Refining a minibinder against a phage tail assembly protein

The binder covered a patch of helices and loops on a phage tail assembly protein from Endozoicomonas, a surface where aromatic and aliphatic side chains lay among charged ones. All structures and binding changes described here came from computation, and none was measured.

Target sequence: MSEAETYPTYQAISIQLEAPRELDNKPLSELTMRPPTTSDVVIAQSQAQNPIHKDVLLYANLTNTTEDFIQSLAFYDFKQLERAFDTFMCRVSEHVDRRALFLPKPSAATASGN

Starting binder, 70 residues: MSEIEKRVDEFIEKMEKFYENFDKEIEENGIQPDFTPAERAFDENYGKYMFGRLTKEEFREALKKVLEKS

Predicted complex (target, then binder):
Amino acid sequence: MSEAETYPTYQAISIQLEAPRELDNKPLSELTMRPPTTSDVVIAQSQAQNPIHKDVLLYANLTNTTEDFIQSLAFYDFKQLERAFDTFMCRVSEHVDRRALFLPKPSAATASGN
Amino acid sequence: MSEIEKRVDEFIEKMEKFYENFDKEIEENGIQPDFTPAERAFDENYGKYMFGRLTKEEFREALKKVLEKS
């Protein structure tokens, strides 16, 4: 098997926030969730008081943000993080297909329709 | 129950059903839904309510204010 032949892999997912938020006085309109490891999940579970708190801690770690930031998100955006995380729990071929639904919009598409 | 309280209840049920079917809704409608003011009010406040930062009464009042303007 040549190294040039592709195996699909778990890849980071970009999430466009419906309601941007500030982190450290900088506006964020996009988050990137890295693929989780077993350790990421175990650590969040060990620190959490309950299941929703576990998700908040986990998503903060995977997006390199904070618990307060995740809790400040519009619920739609929190659910987008949940959906992104769920793709990593699928077989890698399904992950690739579902990840495509998160592709960032072209810059012209997010500005006025020039 | 009053008409406005019924509208609030029906709206909450609609939104909770939407989020129960979130993957399907995104597949059918895309990532950028065109939210109404009431839907935006739900999204801004439902997480706070779930995390214990907002009481049920405060959450319902936020929705009621927006639904009364509709």
């Amino acid at each position: 098997m040549s190294e040039a032949e592709t195996y699909p892999t778990y890849q980071a997912i970009s999430i466009q926030l419906e309601a941007p938020r500030e982190l450290d006085n900088k506006p964020l309109s996009e988050l990137t969730m890295r693929p989780p490891t077993t350790s990421d999940v175990v650590i969040a579970q060990s620190q959490a008081q309950n299941p929703i708190h576990k998700d908040v801690l986990l998503y903060a770690n995977l997006t390199n943000t904070t618990e307060d930031f995740i809790q400040s998100l519009a619920f739609y955006d929190f659910k987008q993080l949940e959906r992104a995380f769920d793709t990593f729990m699928c077989r890698v071929s399904e992950h690739v297909d579902r990840r495509a639904l998160f592709l960032p919009k072209p810059s012209a598409a997010t500005a006025s329709g020039n | 129950m009053s008409e406005i309280e019924k509208r609030v209840d029906e709206f909450i049920e609609k939104m909770e059903k939407f989020y129960e079917n979130f993957d399907k809704e995104i597949e059918e409608n895309g990532i950028q839904p065109d939210f109404t003011p009431a839907e935006r009010a739900f999204d801004e406040n439902y997480g706070k309510y779930m995390f214990g930062r907002l009481t049920k009464e405060e959450f319902r009042e936020a929705l009621k204010k927006v639904l009364e303007k509709s």

In the starting model, the binder's first two helices and the loop between them lay across the target's Phe75 and Tyr76. Each mutant was made from the best design so far, called the current lead, and compared with it.

The first mutant, Y19V, gave a large predicted loss. The binder's Tyr19, in the first helix, had packed against the target's Phe75, Tyr76 and Lys79 and hydrogen-bonded to the Tyr76 backbone. Valine lacks both the reach and the hydroxyl, which may explain why the mutant could not be placed reliably.

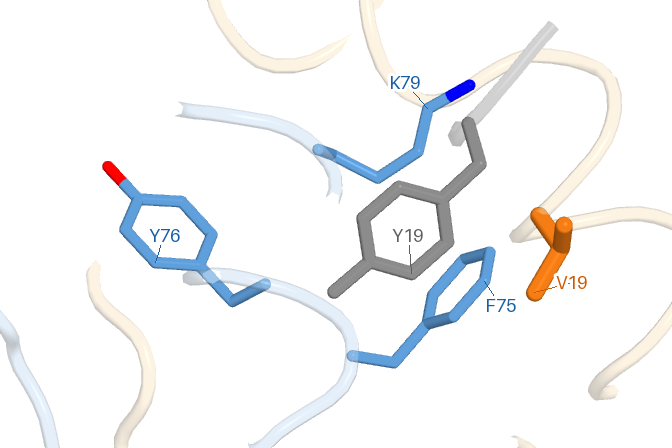
Y19V beside the target's Phe75, Tyr76 and Lys79, with the old side chain gray, the new one orange and target residues blue. In every panel, a dashed line is a polar contact in that particular model; only those that persist from model to model count as bonds in the text.

Y19D with F22W was computed to be strongly unfavorable. The binder's Phe22, a helical turn from Tyr19, had rested on the target's Tyr76, Lys79, Gln80 and Arg83. No dependable complex emerged, and losing the Tyr19 ring again could have been enough, whatever the tryptophan did.

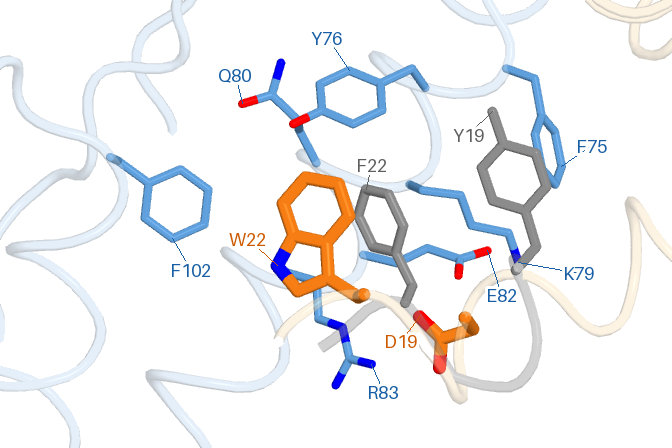
Y19D and F22W near the target's Phe75, Tyr76, Lys79, Gln80 and Arg83.

E27K left predicted binding essentially unchanged. The binder's Glu27 had only grazed the target's Leu101, and lysine found no lasting partner. This first-helix position seemed too peripheral for a charge reversal to matter, and the swap was not kept.

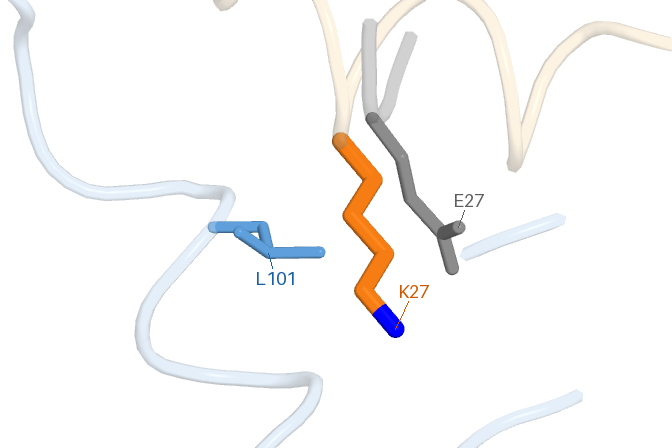
E27K near the target's Leu101.

F35A with Y46W was predicted to impair binding. In the binder's loop, Phe35 had leaned on the target's Glu18 and Tyr76, which alanine no longer did. On the second helix, tryptophan met the target's Phe75 just as tyrosine had. The binder's Asp43 also stopped packing against Tyr76, so thinner coverage of that ring was a plausible cause.

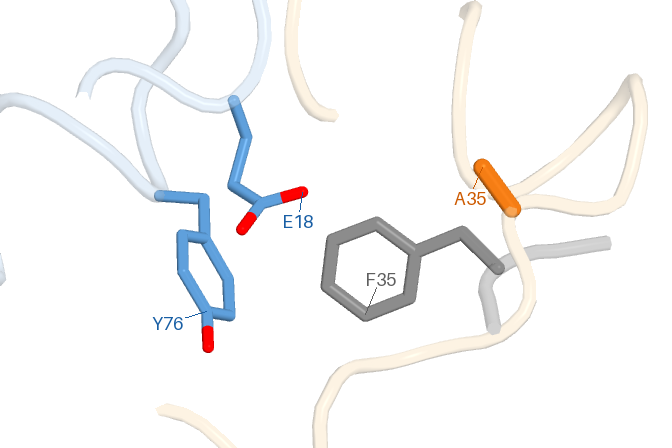
F35A with the target's Glu18 and Tyr76.

Combining F18I and F51T brought a large predicted loss, with no trustworthy binding mode. The binder's Phe18 had touched the target's Tyr76, while Phe51, on the second helix, had nestled among the target's Ile52, Val56, Gln71 and Phe78. Both rings became smaller, branched side chains, so either swap could have left a gap.

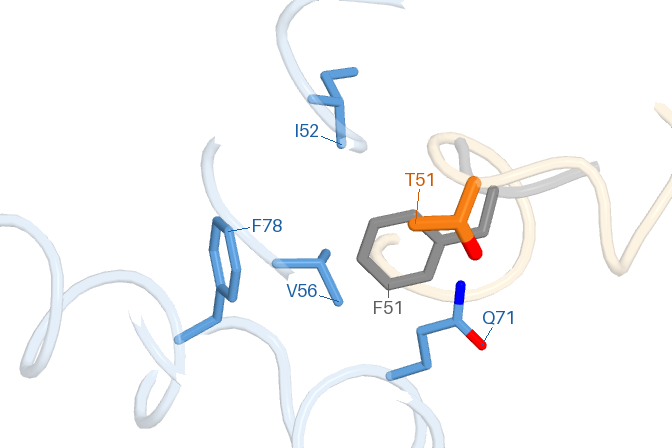
F51T among the target's Ile52, Val56, Gln71 and Phe78.

The F22Y mutant was predicted to bind more weakly. Tyrosine kept contact with the target's Tyr76 but gave up Lys79, Gln80 and Arg83, and the binder's Phe35 parted from the target's Glu18. Since the swap added only a hydroxyl, the site appeared to have little tolerance for a longer ring with a polar tip.

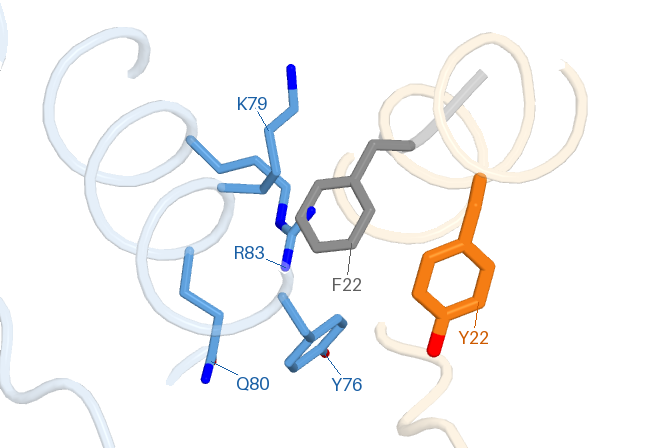
F22Y beside the target's Tyr76, Lys79, Gln80 and Arg83.

Q32D with F51Q was computed to be highly unfavorable, and the binder's position became uncertain. Its loop residue Gln32 had merely brushed the target's Glu18 and Tyr76. Aspartate there might have repelled Glu18, while glutamine at position 51 offered a polar amide to a largely hydrophobic patch. The two effects could not be separated.

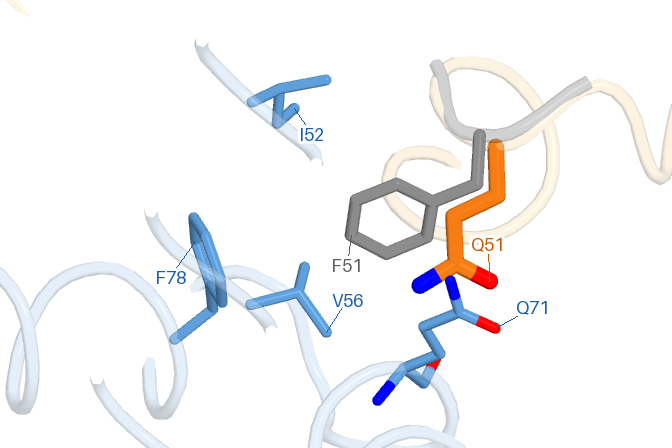
F51Q laid onto the earlier design's pose, with the target's Ile52, Val56, Gln71 and Phe78.

Pairing F22N with Q32D was predicted to impair binding severely. Neither new side chain held steady contact with the target, and the binder's Tyr19 lost its hydrogen bond to the target's Tyr76. Salt bridges formed from the binder's Asp23 and Glu27 to the target's Lys79 and Arg98, respectively, but apparently could not make up for the lost packing and hydrogen bond.

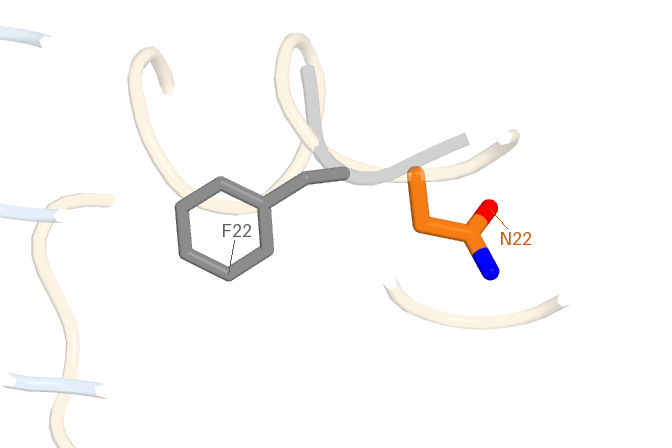
F22N, with the old binder laid onto the new pose and no target residue close enough to draw.

I31M with Y46R produced a predicted gain. In the binder's loop, methionine preserved the backbone hydrogen bond to the target's Tyr76 and also reached Gln80 and Phe102. Arginine still packed on the target's Phe75, as its long chain and flat charged tip suit an aromatic neighbor, and the binder's Met50 picked up the target's Phe78. The added packing may have outweighed contacts lost by the binder's Ile26 and Phe35, though neither swap was tested alone. This mutant became the current lead.

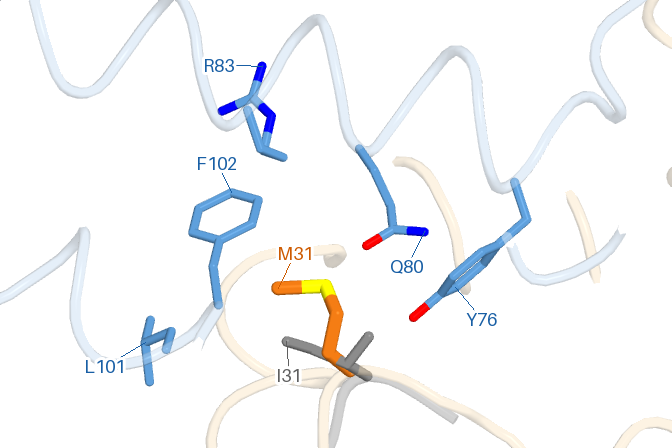
I31M near the target's Tyr76, Gln80 and Phe102.

F22L was computed to be favorable. Leucine kept the target's Tyr76 and Arg83 but released Lys79 and Gln80. The binder's Ile26 regained Arg83, while its Tyr19 stopped packing on Tyr76 and Lys79. These contacts did not readily explain the result, although a smaller nonpolar group may have let the helix settle more comfortably. Leu22 joined Met31 and Arg46 in the current lead.

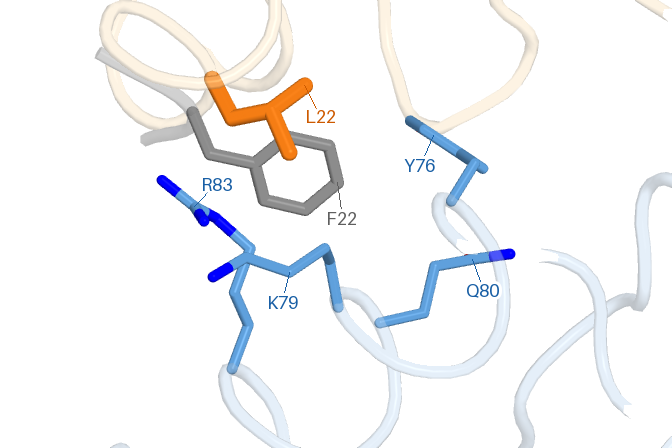
F22L with the target's Tyr76, Lys79, Gln80 and Arg83.

A large predicted loss followed F18S with R53N, and no convincing complex was found. Serine removed the binder ring that had met the target's Tyr76. Asparagine, in the loop after the second helix, was probably too short to reproduce Arg53's packing and hydrogen bond with the target's Gln71.

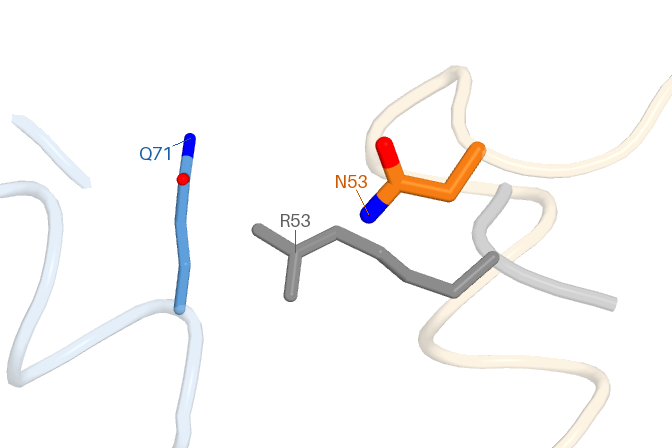
R53N beside the target's Gln71.

The mutant carrying G30W and D43I was predicted to bind far more weakly and had no well-defined placement. The binder's Gly30 had skimmed the target's Tyr76 and Lys105 from a loop that might not accommodate tryptophan. Its Asp43, on the second helix, had packed against the target's Phe75 and Tyr76 and hydrogen-bonded to the backbone of both. Isoleucine retains the main-chain groups, but its side chain cannot hydrogen-bond.

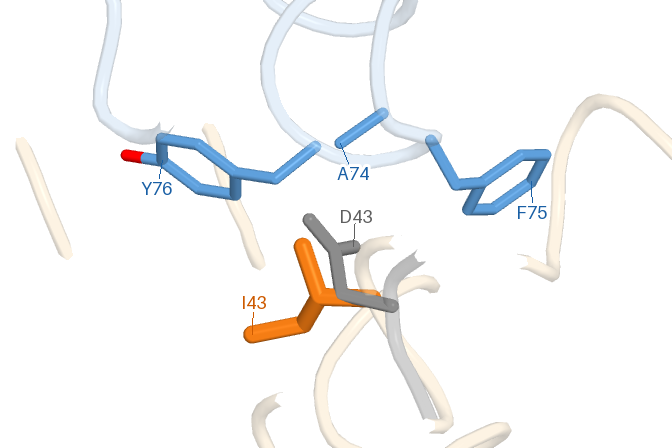
D43I laid onto the earlier design's pose, with the target's Ala74, Phe75 and Tyr76.

L22M with M31P was predicted to improve binding. Flexible Met22 recovered the target's Lys79 and Gln80 while retaining Tyr76 and Arg83. Pro31 traded the target's Gln80 and Phe102 for Leu103 and kept the backbone hydrogen bond to Tyr76, as proline can through its carbonyl. The binder's Tyr19 also returned to Tyr76, and its Gln32 met the target's Glu18. A closer fit, a stiffer loop or both could have helped. With Arg46 retained, this became the current lead.

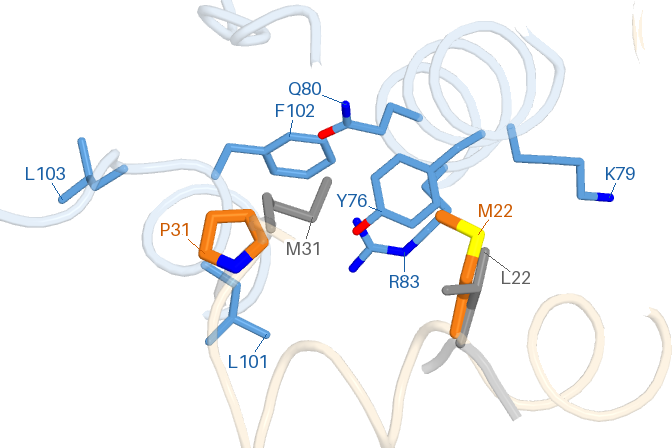
L22M and M31P near the target's Tyr76, Lys79, Gln80, Arg83 and Leu103.

E44I with R46V resulted in a large predicted loss. On the binder's second helix, isoleucine abolished Glu44's salt bridge with the target's Arg21, while valine still touched Phe75. New contacts, including a salt bridge from the binder's Arg53 to the target's Asp68, did not compensate. Besides the missing charge pair, two beta-branched residues may have strained the helix.

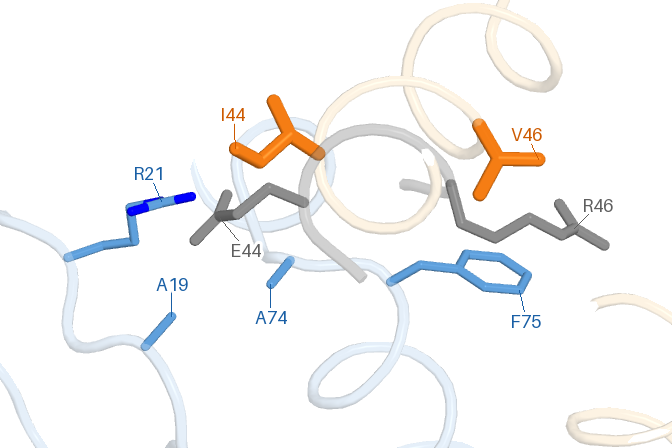
E44I and R46V with the target's Arg21, Ala74 and Phe75.

I26L with F35M was computed to be very unfavorable. Leucine on the first helix still met the target's Arg83, and methionine in the loop still met Tyr76. The binder's Tyr19 and Gln32 slipped off the target's Tyr76 and Glu18, respectively, while its Met50 gained the target's Ile52. Such modest shifts did not account for the size of the change.

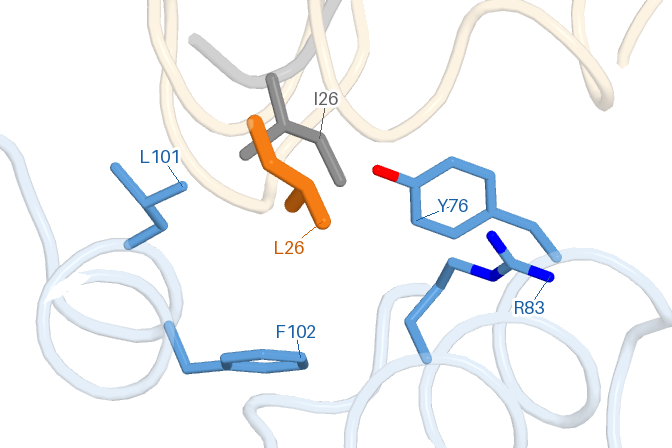
I26L near the target's Tyr76, Arg83, Leu101 and Phe102.

Together, D23Y and D43M were predicted to impair binding sharply, leaving no credible arrangement of the two chains. The binder's Asp23 had by then formed a salt bridge with the target's Arg83, which tyrosine could not supply. Methionine, like isoleucine earlier, put a nonpolar group where Asp43 had engaged the backbone of the target's Phe75 and Tyr76.

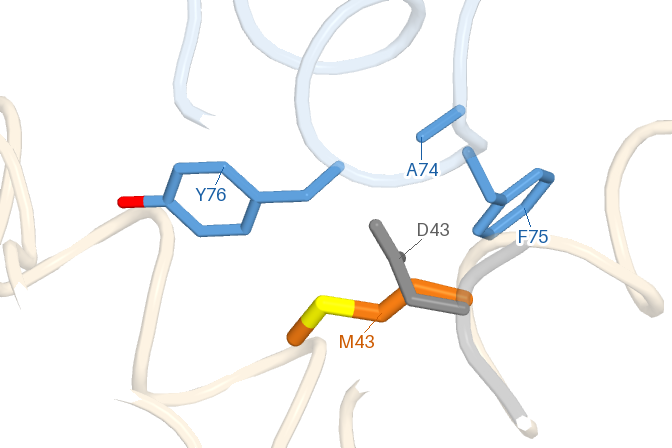
D43M laid onto the earlier design's pose, beside the target's Ala74, Phe75 and Tyr76.

F18H with R46S gave a large predicted loss, and the binder's location was again unresolved. Histidine offered a smaller, more polar ring where Phe18 had met the target's Tyr76, and serine had little of the surface that Arg46 had laid against the target's Phe75. Either could have loosened the fit.

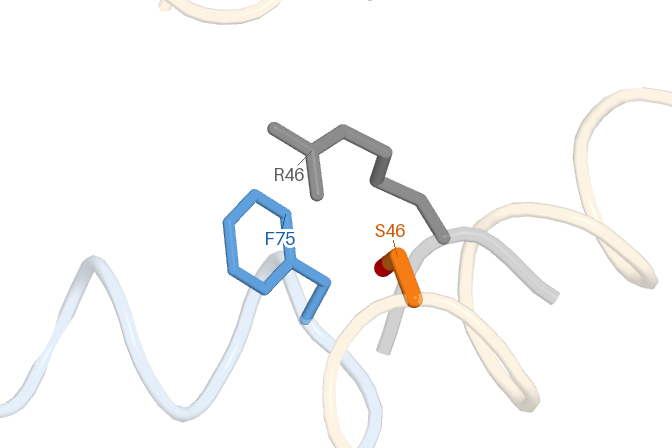
R46S beside the target's Phe75.

The best design overall was therefore the mutant that introduced L22M and M31P. It differed from the start by F22M, I31P and Y46R and was predicted to bind far more tightly, with a confidently modelled interface.

Final binder: MSEIEKRVDEFIEKMEKFYENMDKEIEENGPQPDFTPAERAFDENRGKYMFGRLTKEEFREALKKVLEKS

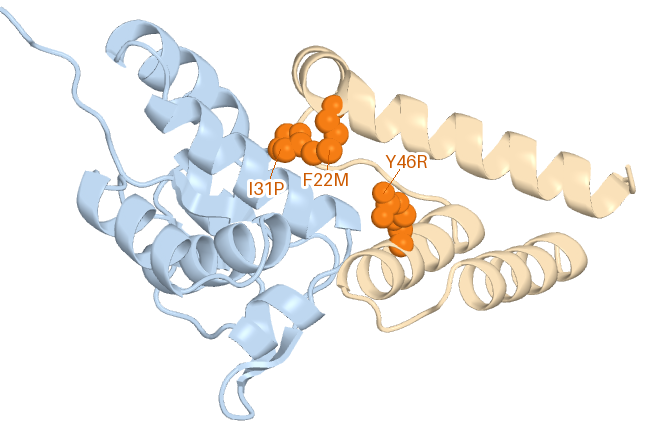
The final complex, with the target pale blue, the binder pale orange and the side chains that differ from the start as orange spheres.

The predictions favored a binder that closely surrounded the target's Phe75 and Tyr76, using aromatic rings at binder positions 18, 19 and 35 and a small, hydrogen-bonding aspartate at 43. Position 22 did best with a nonpolar, nonaromatic side chain, leucine or methionine. Methionine or proline at 31 and a long arginine at 46 featured in the improved designs. Farther out, the favored design set the binder's Phe51 against the target's Ile52, Val56 and Phe78, its acidic Asp23 and Glu44 against the target's Arg83 and Arg21, and its Arg53 against the target's Gln71.

Only the preferences at 19 and 22 were supported by single swaps, so the others were less certain. With that caveat, the predictions argued against shrinking the rings at 18, 19, 35 and 51, placing tyrosine or asparagine at 22, shortening the side chain at 46, or replacing the acids at 23, 43 and 44 with hydrophobic residues.